Mutating a minibinder against ScpB

The target was the SMC-Scp complex subunit ScpB from the Parcubacteria group.

Target sequence: MDKMNVASTIESVLFWKAEPISIGRLAEIIQVNEEEVLKGISELEILLRDRGVTLIRKDNSVALATAPSNAPFIEKLTKDELSKDIGKAGMETLAIVLYYGPISRREIDYIRGVNSAFIVRHLLVRGLVEKVEDKKDQRVFLYKPTFDLLAFLGTKKVEDLPEFDSIRSEFSSFVEQRDKQKDEHDKEQDRPQDNAVNLAP

Starting binder sequence: GSFDWALEIYKKYKDKNNNLLIVYFIGPDIKFNMLKSSGKLSDEDRDKFREIVDVFEKHLKDSESMQEFFKEARKEL

Folding the sequences together gives this model.
Amino acid sequence: MDKMNVASTIESVLFWKAEPISIGRLAEIIQVNEEEVLKGISELEILLRDRGVTLIRKDNSVALATAPSNAPFIEKLTKDELSKDIGKAGMETLAIVLYYGPISRREIDYIRGVNSAFIVRHLLVRGLVEKVEDKKDQRVFLYKPTFDLLAFLGTKKVEDLPEFDSIRSEFSSFVEQRDKQKDEHDKEQDRPQDNAVNLAP
Amino acid sequence: GSFDWALEIYKKYKDKNNNLLIVYFIGPDIKFNMLKSSGKLSDEDRDKFREIVDVFEKHLKDSESMQEFFKEARKEL
């Protein structure tokens, strides 16, 4: 009886593509249903325990990445520090996107207290964050971490970041305070200020 | 206090991934500044954050790029 090994097939496809693939796309490629793909992914996660390669899961997609336990060796190969590459403004913005994403640029600006348009664009070009449309208002873009950022940090999912729920809640509360101030400010005056783009140190 | 978890996370991750460790410092740094700007920063929180800065700076002393982060964090103490 020739029974396809779904976990092994998934591993091969992920290795060959070297890019994130959605559950639905995997099901199409392998010609099985999504339930079978999910079972195969769960089996593959178990098979990859204690190995140098692991799975990253984000949204409805998966990818192979180097295991977090080997991150010190991988860092030596890259010889780059993230903070050197994107600076303080970049690291602040990344932390906000990691903890509170998906998040709008206006919310990032409010949390940081400065215009973040340039740094957000810089992170997009670097492939560290990605832009998605807000389903409730298609004129608004939201930003969230990429698979590459998670792999670079050696984190399987954002919820594994320390104090994720607590810090996320504090950002949410801070943003709600802006909404109160905006209502009061609309009665005072109207001064749009949007021009300066700074790459802060 | 509000920052006790950062020292436990440092102990857990100090030998694993410097980029991840840097993200762990930036989270508390942002929280500290939010508490300070809202007038909710206690003396206990300030002392705990100072301890966090001391511990991370010692561990990341060879990171030239992180020295500015630590200098700026200390200015806000």
């Amino acid at each position: 009886m020739d029974k396809m090994n779904v976990a092994s097939t998934i591993e091969s496809v992920l290795f060959w593509k070297a890019e994130p693939i959605s559950i639905g796309r995997l099901a199409e490629i392998i010609q099985v249903n999504e339930e079978e793909v999910l079972k195969g992914i769960s089996e593959l996660e178990i098979l990859l325990r204690d190995r140098g390669v692991t799975l990253i899961r984000k949204d409805n997609s998966v990818a192979l990445a180097t295991a977090p336990s080997n991150a010190p060796f991988i860092e030596k190969l890259t010889k780059d520090e993230l903070s050197k590459d994107i600076g303080k403004a970049g690291m602040e913005t990344l932390a906000i996107v990691l903890y509170y994403g998906p998040i709008s640029r206006r919310e990032i600006d409010y949390i940081r207290g400065v215009n973040s348009a340039f740094i957000v664009r810089h992170l997009l070009v670097r492939g560290l964050v990605e832009k998605v449309e807000d389903k409730k208002d298609q004129r608004v873009f939201l930003y969230k971490p990429t698979f590459d950022l998670l792999a670079f940090l050696g984190t399987k999912k954002v919820e594994d970041l320390p104090e994720f729920d607590s810090i996320r809640s504090e950002f949410s509360s801070f943003v709600e305070q802006r909404d109160k101030q905006k209502d009061e400010h609309d009665k005072e005056q109207d001064r749009p200020q949007d021009n300066a783009v700074n790459l802060a140190p | 206090g509000s920052f006790d978890w950062a020292l436990e996370i440092y102990k857990k991750y100090k030998d694993k991934n410097n980029n991840l460790l840097i993200v762990y410092f930036i989270g508390p740094d942002i929280k500290f500044n939010m508490l300070k700007s809202s007038g909710k920063l206690s003396d206990e929180d300030r002392d705990k954050f100072r301890e966090i800065v001391d511990v991370f700076e010692k561990h990341l002393k060879d990171s030239e790029s992180m020295q500015e982060f630590f200098k700026e964090a200390r200015k806000e103490l």

All structures and all changes in binding described here were computed, and none was checked by experiment.

1. D15N, in the loop after the binder's first helix, left predicted affinity about the same, so the starting design stayed as the reference, the best design so far. Aspartate and asparagine both only grazed target P72, which suggests that the charge mattered little here.

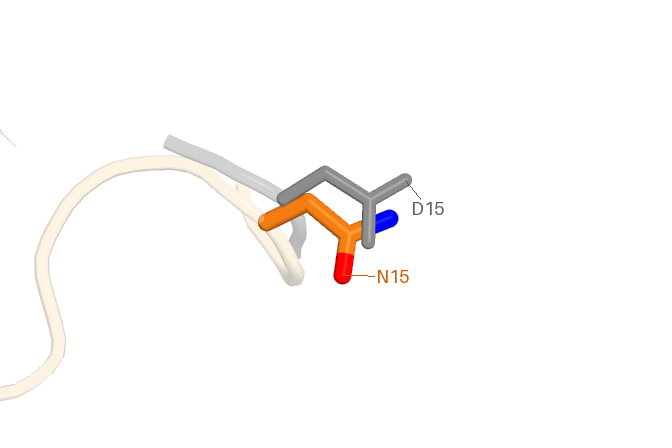
D15N, with no target residue near enough to draw; close-ups show the old side chain in gray, the new one in orange and target residues in blue. These views use one predicted model apiece and draw its polar contacts as dashes; a bond that most other predictions lack is treated as absent in the text.

2. G27Y, in helix 2, strengthened the modelled interaction and was carried forward. Glycine had made no steady contact, whereas tyrosine lay against target I167 and F171 and hydrogen-bonded to E170. The ring probably filled vacant hydrophobic space, outweighing the loss of binder W5's contacts with target E163 and I167.

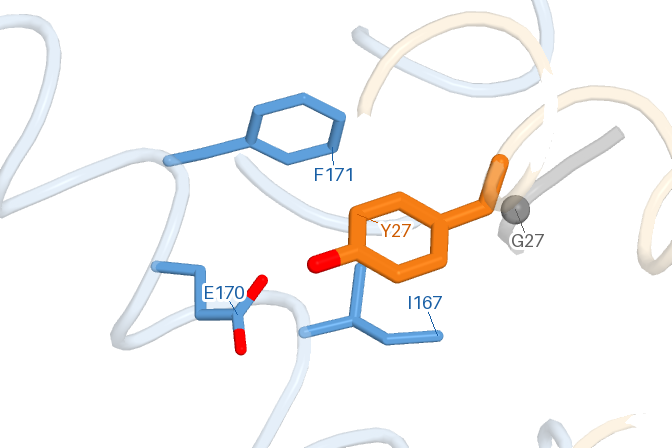
G27Y with target I167, E170 and F171.

3. K31R, a turn further along helix 2, made no appreciable difference to predicted binding and was not kept. Arginine preserved the salt bridge to target E170 without lysine's packing against it, and some helix 1 contacts shifted. Either positive side chain seemed to serve.

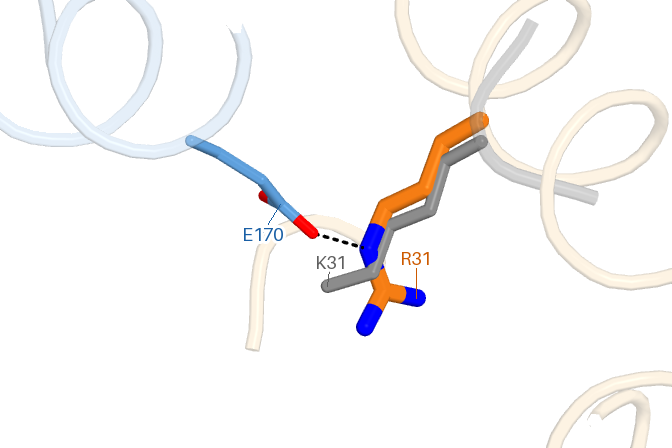
K31R beside target E170.

4. With L20K and K31H, both in helix 2, the binder was predicted to bind more weakly, and the reference stood. L20 had rested on target P162 and K31 had paired with target E170, but the mutant could not be placed reliably. Putting a charge in a nonpolar contact and replacing a salt-bridge partner with mostly neutral histidine could each have hurt.

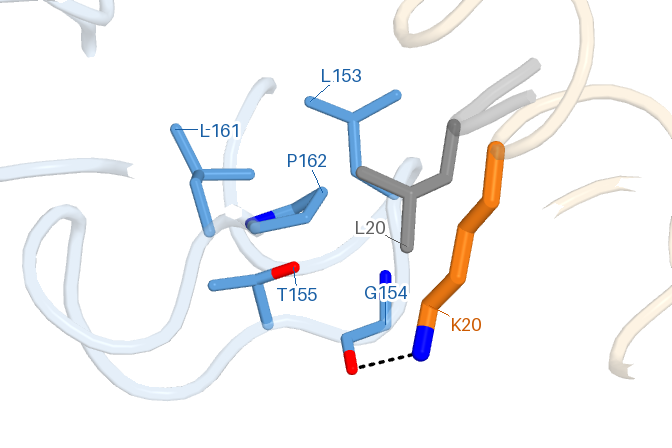
L20K among target L153, G154, T155, L161 and P162.

5. I22N and D29K, also in helix 2, lowered predicted affinity and were dropped. K29 turned a like-charge approach to target E92 into a salt bridge, while N22 nearly lost isoleucine's contact with target M91. The hydrophobic loss may have outweighed the better charge pairing, though neither mutation was tested alone.

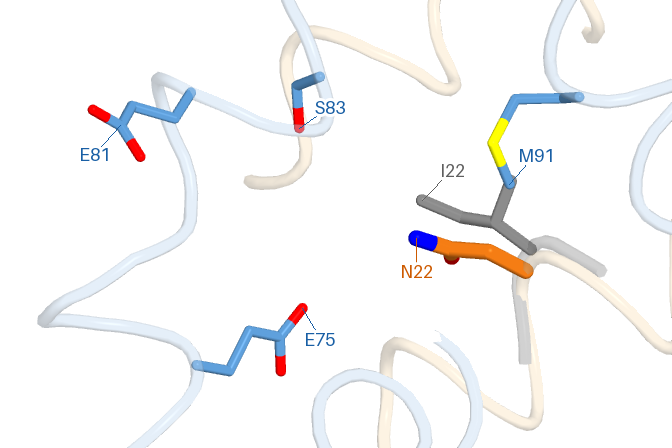
I22N with target E75, E81, S83 and M91.

6. M34A, later in helix 2, weakened the modelled interaction, so methionine stayed. It had leaned against target F174, and the alanine variant had no dependable binding pose. This single mutation suggests that the site needed a nonpolar side chain long enough to reach the aromatic ring.

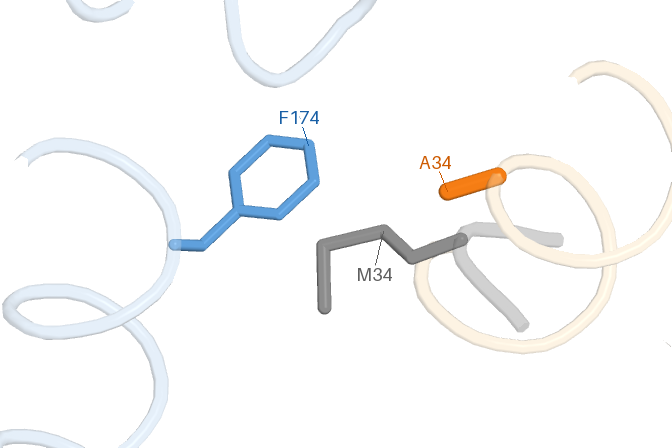
M34A next to target F174.

7. Predicted affinity fell with N17V in the loop before helix 2, N18Y at that helix's start and S65T in helix 4, and none was retained. V17 still touched target A71 but could not make asparagine's hydrogen bonds to the backbone of target F152 and L153. Y18 kept the backbone bond to target E75. T65 lost serine's bonds to target S83 and K84, and binder S63 let go of target E81. The lost polar contacts were a plausible cause.

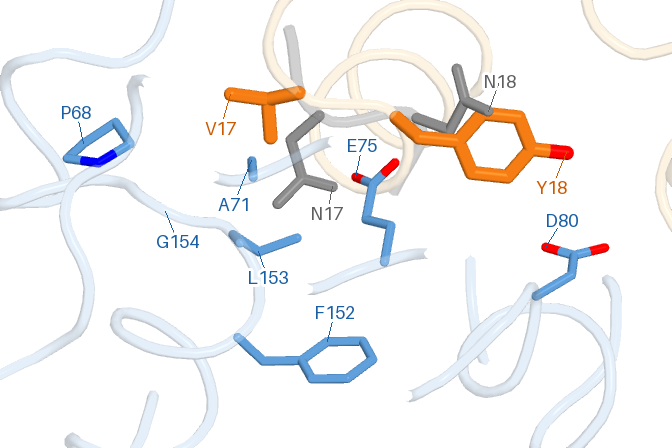
N17V and N18Y near target A71, E75, F152 and L153.

8. N18K, S63N in the loop before helix 4, and S65D together gave weaker predicted binding, leaving the reference unchanged. Positions 18 and 63 lost their hydrogen bonds to target E75 and E81, respectively, and D65 retained only packing with target S83. Binder N19 also lost its backbone bond to E75. Aspartate may have been unwelcome near the acidic E81, but its share could not be separated.

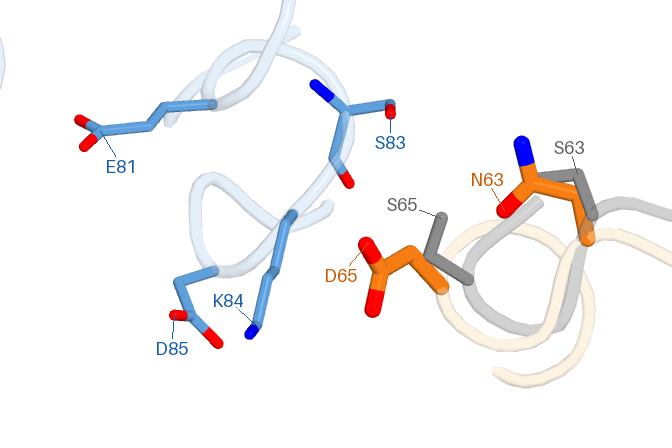
S65D and S63N with target E81, S83, K84 and D85.

9. The combination of V23F in helix 2, S63E in the loop and F69I in helix 4 was predicted to bind more weakly and was set aside. F23 added target M91, L94 and L153 to valine's contacts with A95 and L98, and I69 still met target K88. However, E63 lost the hydrogen bond to target E81, and binder I26 came away from target A95. Crowding by the ring or repulsion between the glutamates might explain why broader contact did not pay.

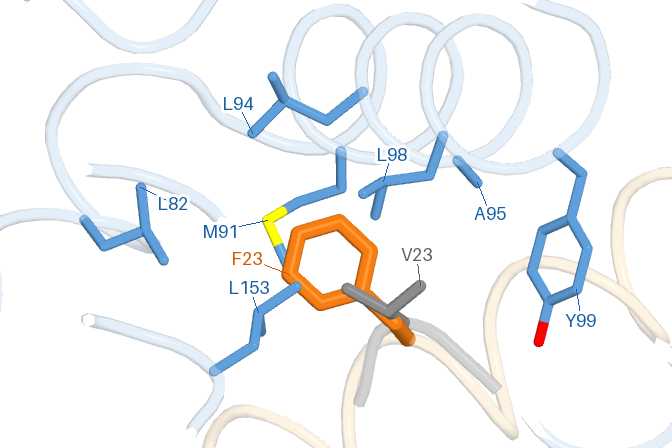
V23F among target M91, L94, A95, L98 and L153.

10. I9V in helix 1 and Y24F in helix 2 increased predicted affinity, giving a new reference. Both positions stayed on target P162. V9 gave up contact with target E163, which binder W5 picked up, and F24 also reached target I167. Trimming a methyl and a hydroxyl may have let the helices settle better on this largely nonpolar patch, although the gain could be assigned only to the pair.

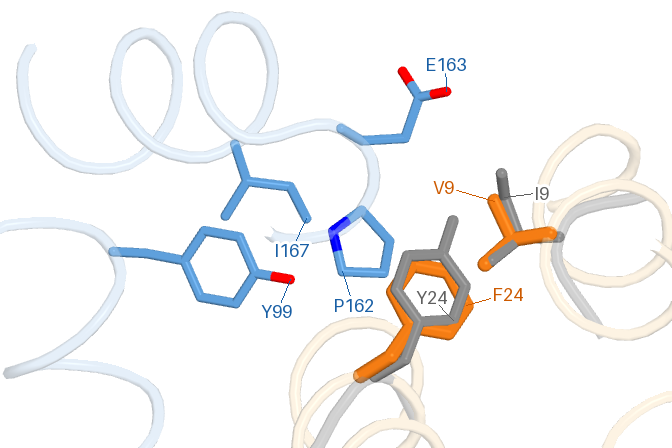
Y24F and I9V with target Y99, P162, E163 and I167.

11. Y13M, in helix 1, made the modelled interaction weaker and was discarded. Both side chains touched target P162, so the contacts did not explain the result. Aromatic rings often stack well on proline, which a flexible methionine might not reproduce.

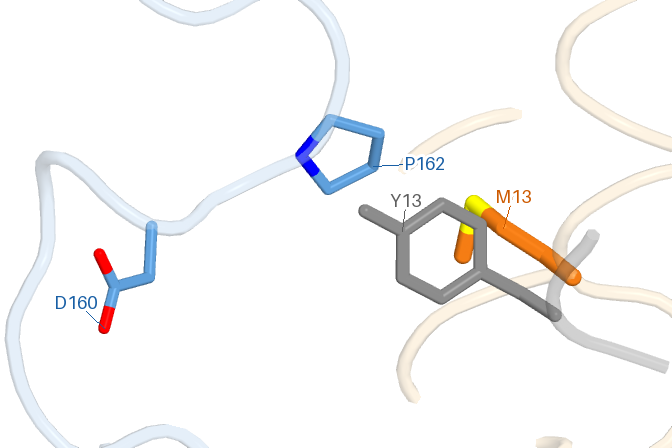
Y13M beside target D160 and P162.

12. I22R, F24W and S38V, all along helix 2, decreased predicted affinity and were not adopted. R22 exchanged contact with target M91 for a salt bridge to E81, while W24 held target P162 but lost I167. Position 38 only skimmed the target with either residue. As in step 5, a new salt bridge apparently failed to make up for lost hydrophobic contact.

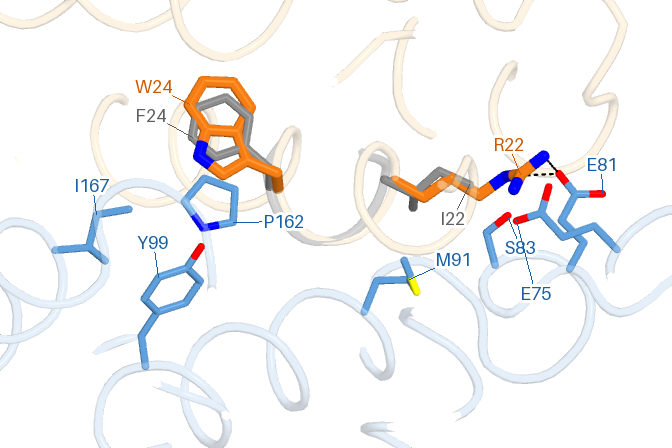
F24W and I22R with target E81, M91, P162 and I167.

13. With Y27K in helix 2 and S65L in helix 4, the design was predicted to bind far more weakly, and the reference held. No trustworthy pose emerged, so the explanation rested on the old contacts. Lysine removed the ring that had covered target I167, E170 and F171, and leucine put bulk where serine had hydrogen-bonded to target S83. Disturbing both sites at once may account for the size of the drop.

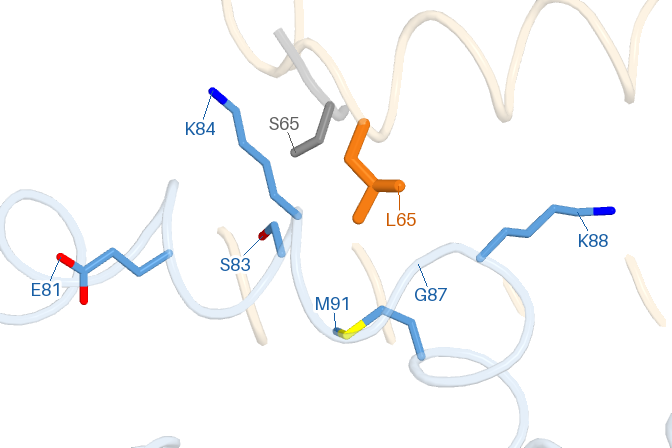
S65L near target E81, S83, K84 and K88.

14. S37R, toward the end of helix 2, was predicted to tighten binding and joined the reference. Serine had had no stable partner, but arginine hydrogen-bonded to the backbone of target Y110 and I111. Its length and hydrogen-bond donors probably let it reach carbonyls that serine could not. Elsewhere, binder N19 gained contact with target L153, and binder I22 left target M91.

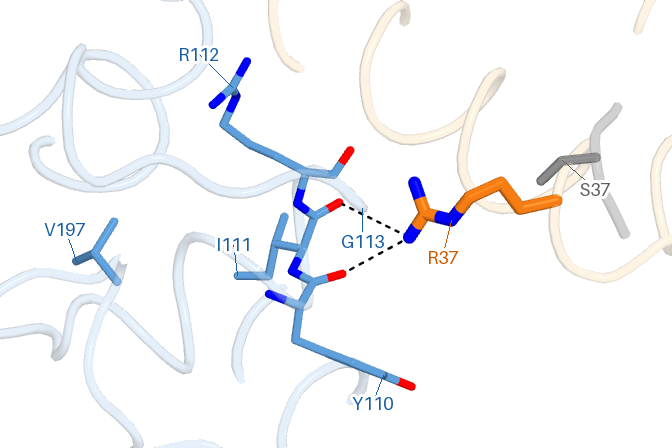
S37R with target Y110, I111, R112 and G113.

15. I26A and Y27K, in the middle of helix 2, reduced predicted affinity and were rejected. Isoleucine had spanned target M91, E92 and A95, whereas alanine reached only M91. K27 still lay along target I167 and F171 and formed a salt bridge with E170, so reduced nonpolar bulk across the pair was a likely cause. The surviving pose hinted that S65L had contributed in step 13, though the reference had since changed.

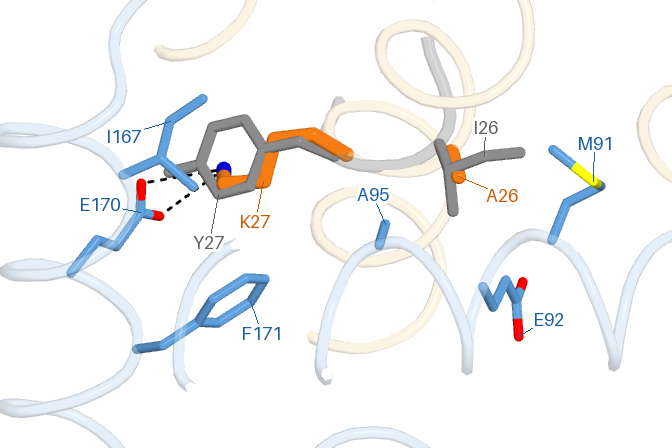
Y27K and I26A with target M91, E92, A95, I167, E170 and F171.

16. L20I, early in helix 2, left the modelled interaction essentially unchanged, and leucine was retained. Both isomers sat against target L153 and P162, suggesting that hydrophobic character mattered more than branching.

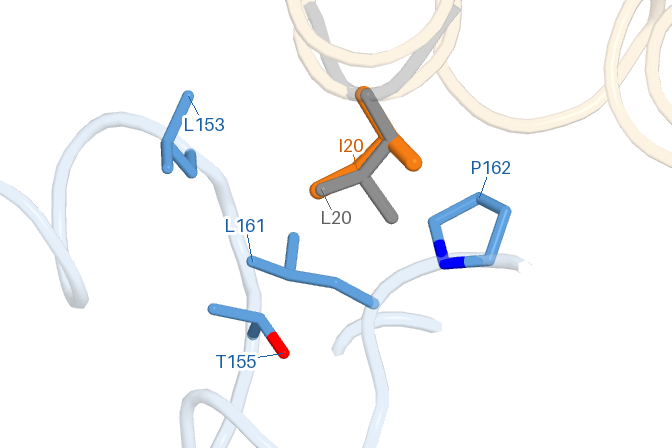
L20I among target L153, T155, L161 and P162.

17. V9R, in helix 1, weakened predicted binding and went no further. Valine had nestled against target P162 and E163 in the current reference. Arginine instead hydrogen-bonded to the backbone of target F152, with the binder in a different pose. The long, charged side chain probably did not fit the original arrangement.

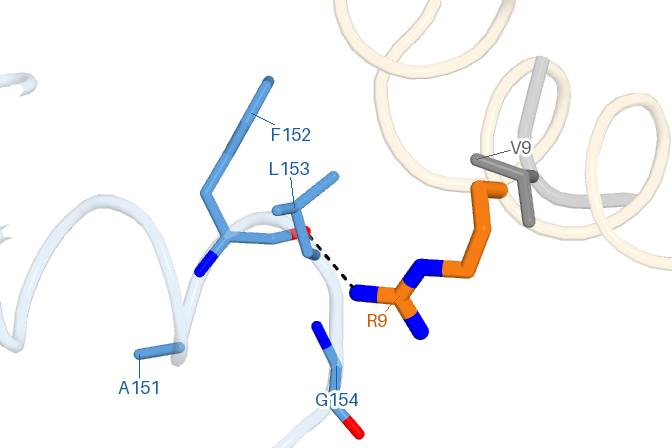
V9R, with the old binder laid onto the new pose, near target A151, F152, L153 and G154.

18. W5R in helix 1, N19K in helix 2 and E51V in helix 3 raised predicted affinity, and all were kept. R5 gave up tryptophan's contact with target I167 but added a salt bridge to E163, which binder F24 now also touched. K19 preserved asparagine's contacts with target E75, F152 and L153, adding packing along E75 and a hydrogen bond to the F152 backbone. Position 51 had no steady target contact before or after. The new polar interactions were plausible contributors, but no mutation was isolated.

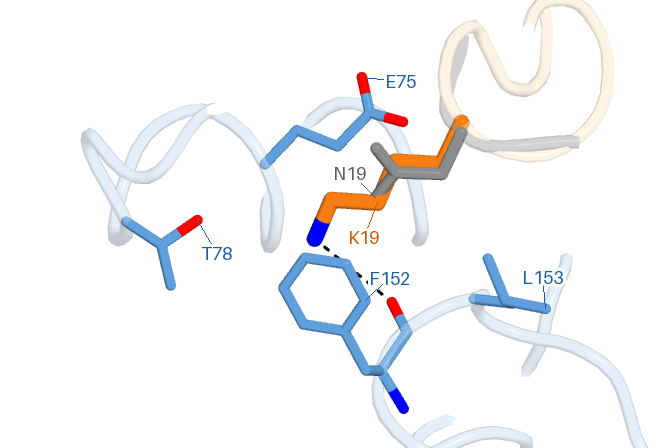
N19K with target E75, T78, F152 and L153.

The design from step 18 was the best overall. It carried W5R, I9V, N19K, Y24F, G27Y, S37R and E51V, had a confidently modelled interface, and was predicted to bind far more tightly than the starting design.

Final binder sequence: GSFDRALEVYKKYKDKNNKLLIVFFIYPDIKFNMLKRSGKLSDEDRDKFRVIVDVFEKHLKDSESMQEFFKEARKEL

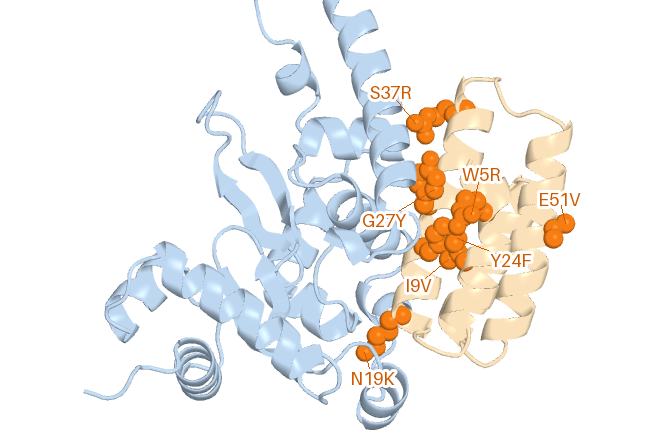
The final complex, with the target in pale blue, the binder in pale orange and the side chains that differ from the start as orange spheres.

Against this target, the predictions favored a binder whose second helix presented a long hydrophobic face. That meant leucine or isoleucine at 20 for target L153 and P162, phenylalanine at 24 for target P162 and I167, and tyrosine at 27 for target I167, E170 and F171. Binder V23, I26 and I30 covered the target helix running from M91 to L98, and binder M34 reached target F174. From helix 1, a compact nonpolar residue at 9 and tyrosine at 13 suited target P162.

Around that face, the predictions favored arginine at 37 for the backbone of target Y110 and I111, and lysine or arginine at 31 for target E170. Binder R5 and K19, near target E163 and E75, were favored as part of a group. Small hydrogen-bonding residues were best left at binder positions 17, 63 and 65, although these were only ever mutated in combinations. The models argued against shortening M34 or putting arginine at 9 and, less directly, against charge at 20, acidic residues near target E81, and giving up the hydrophobic contacts of helix 2 for salt bridges.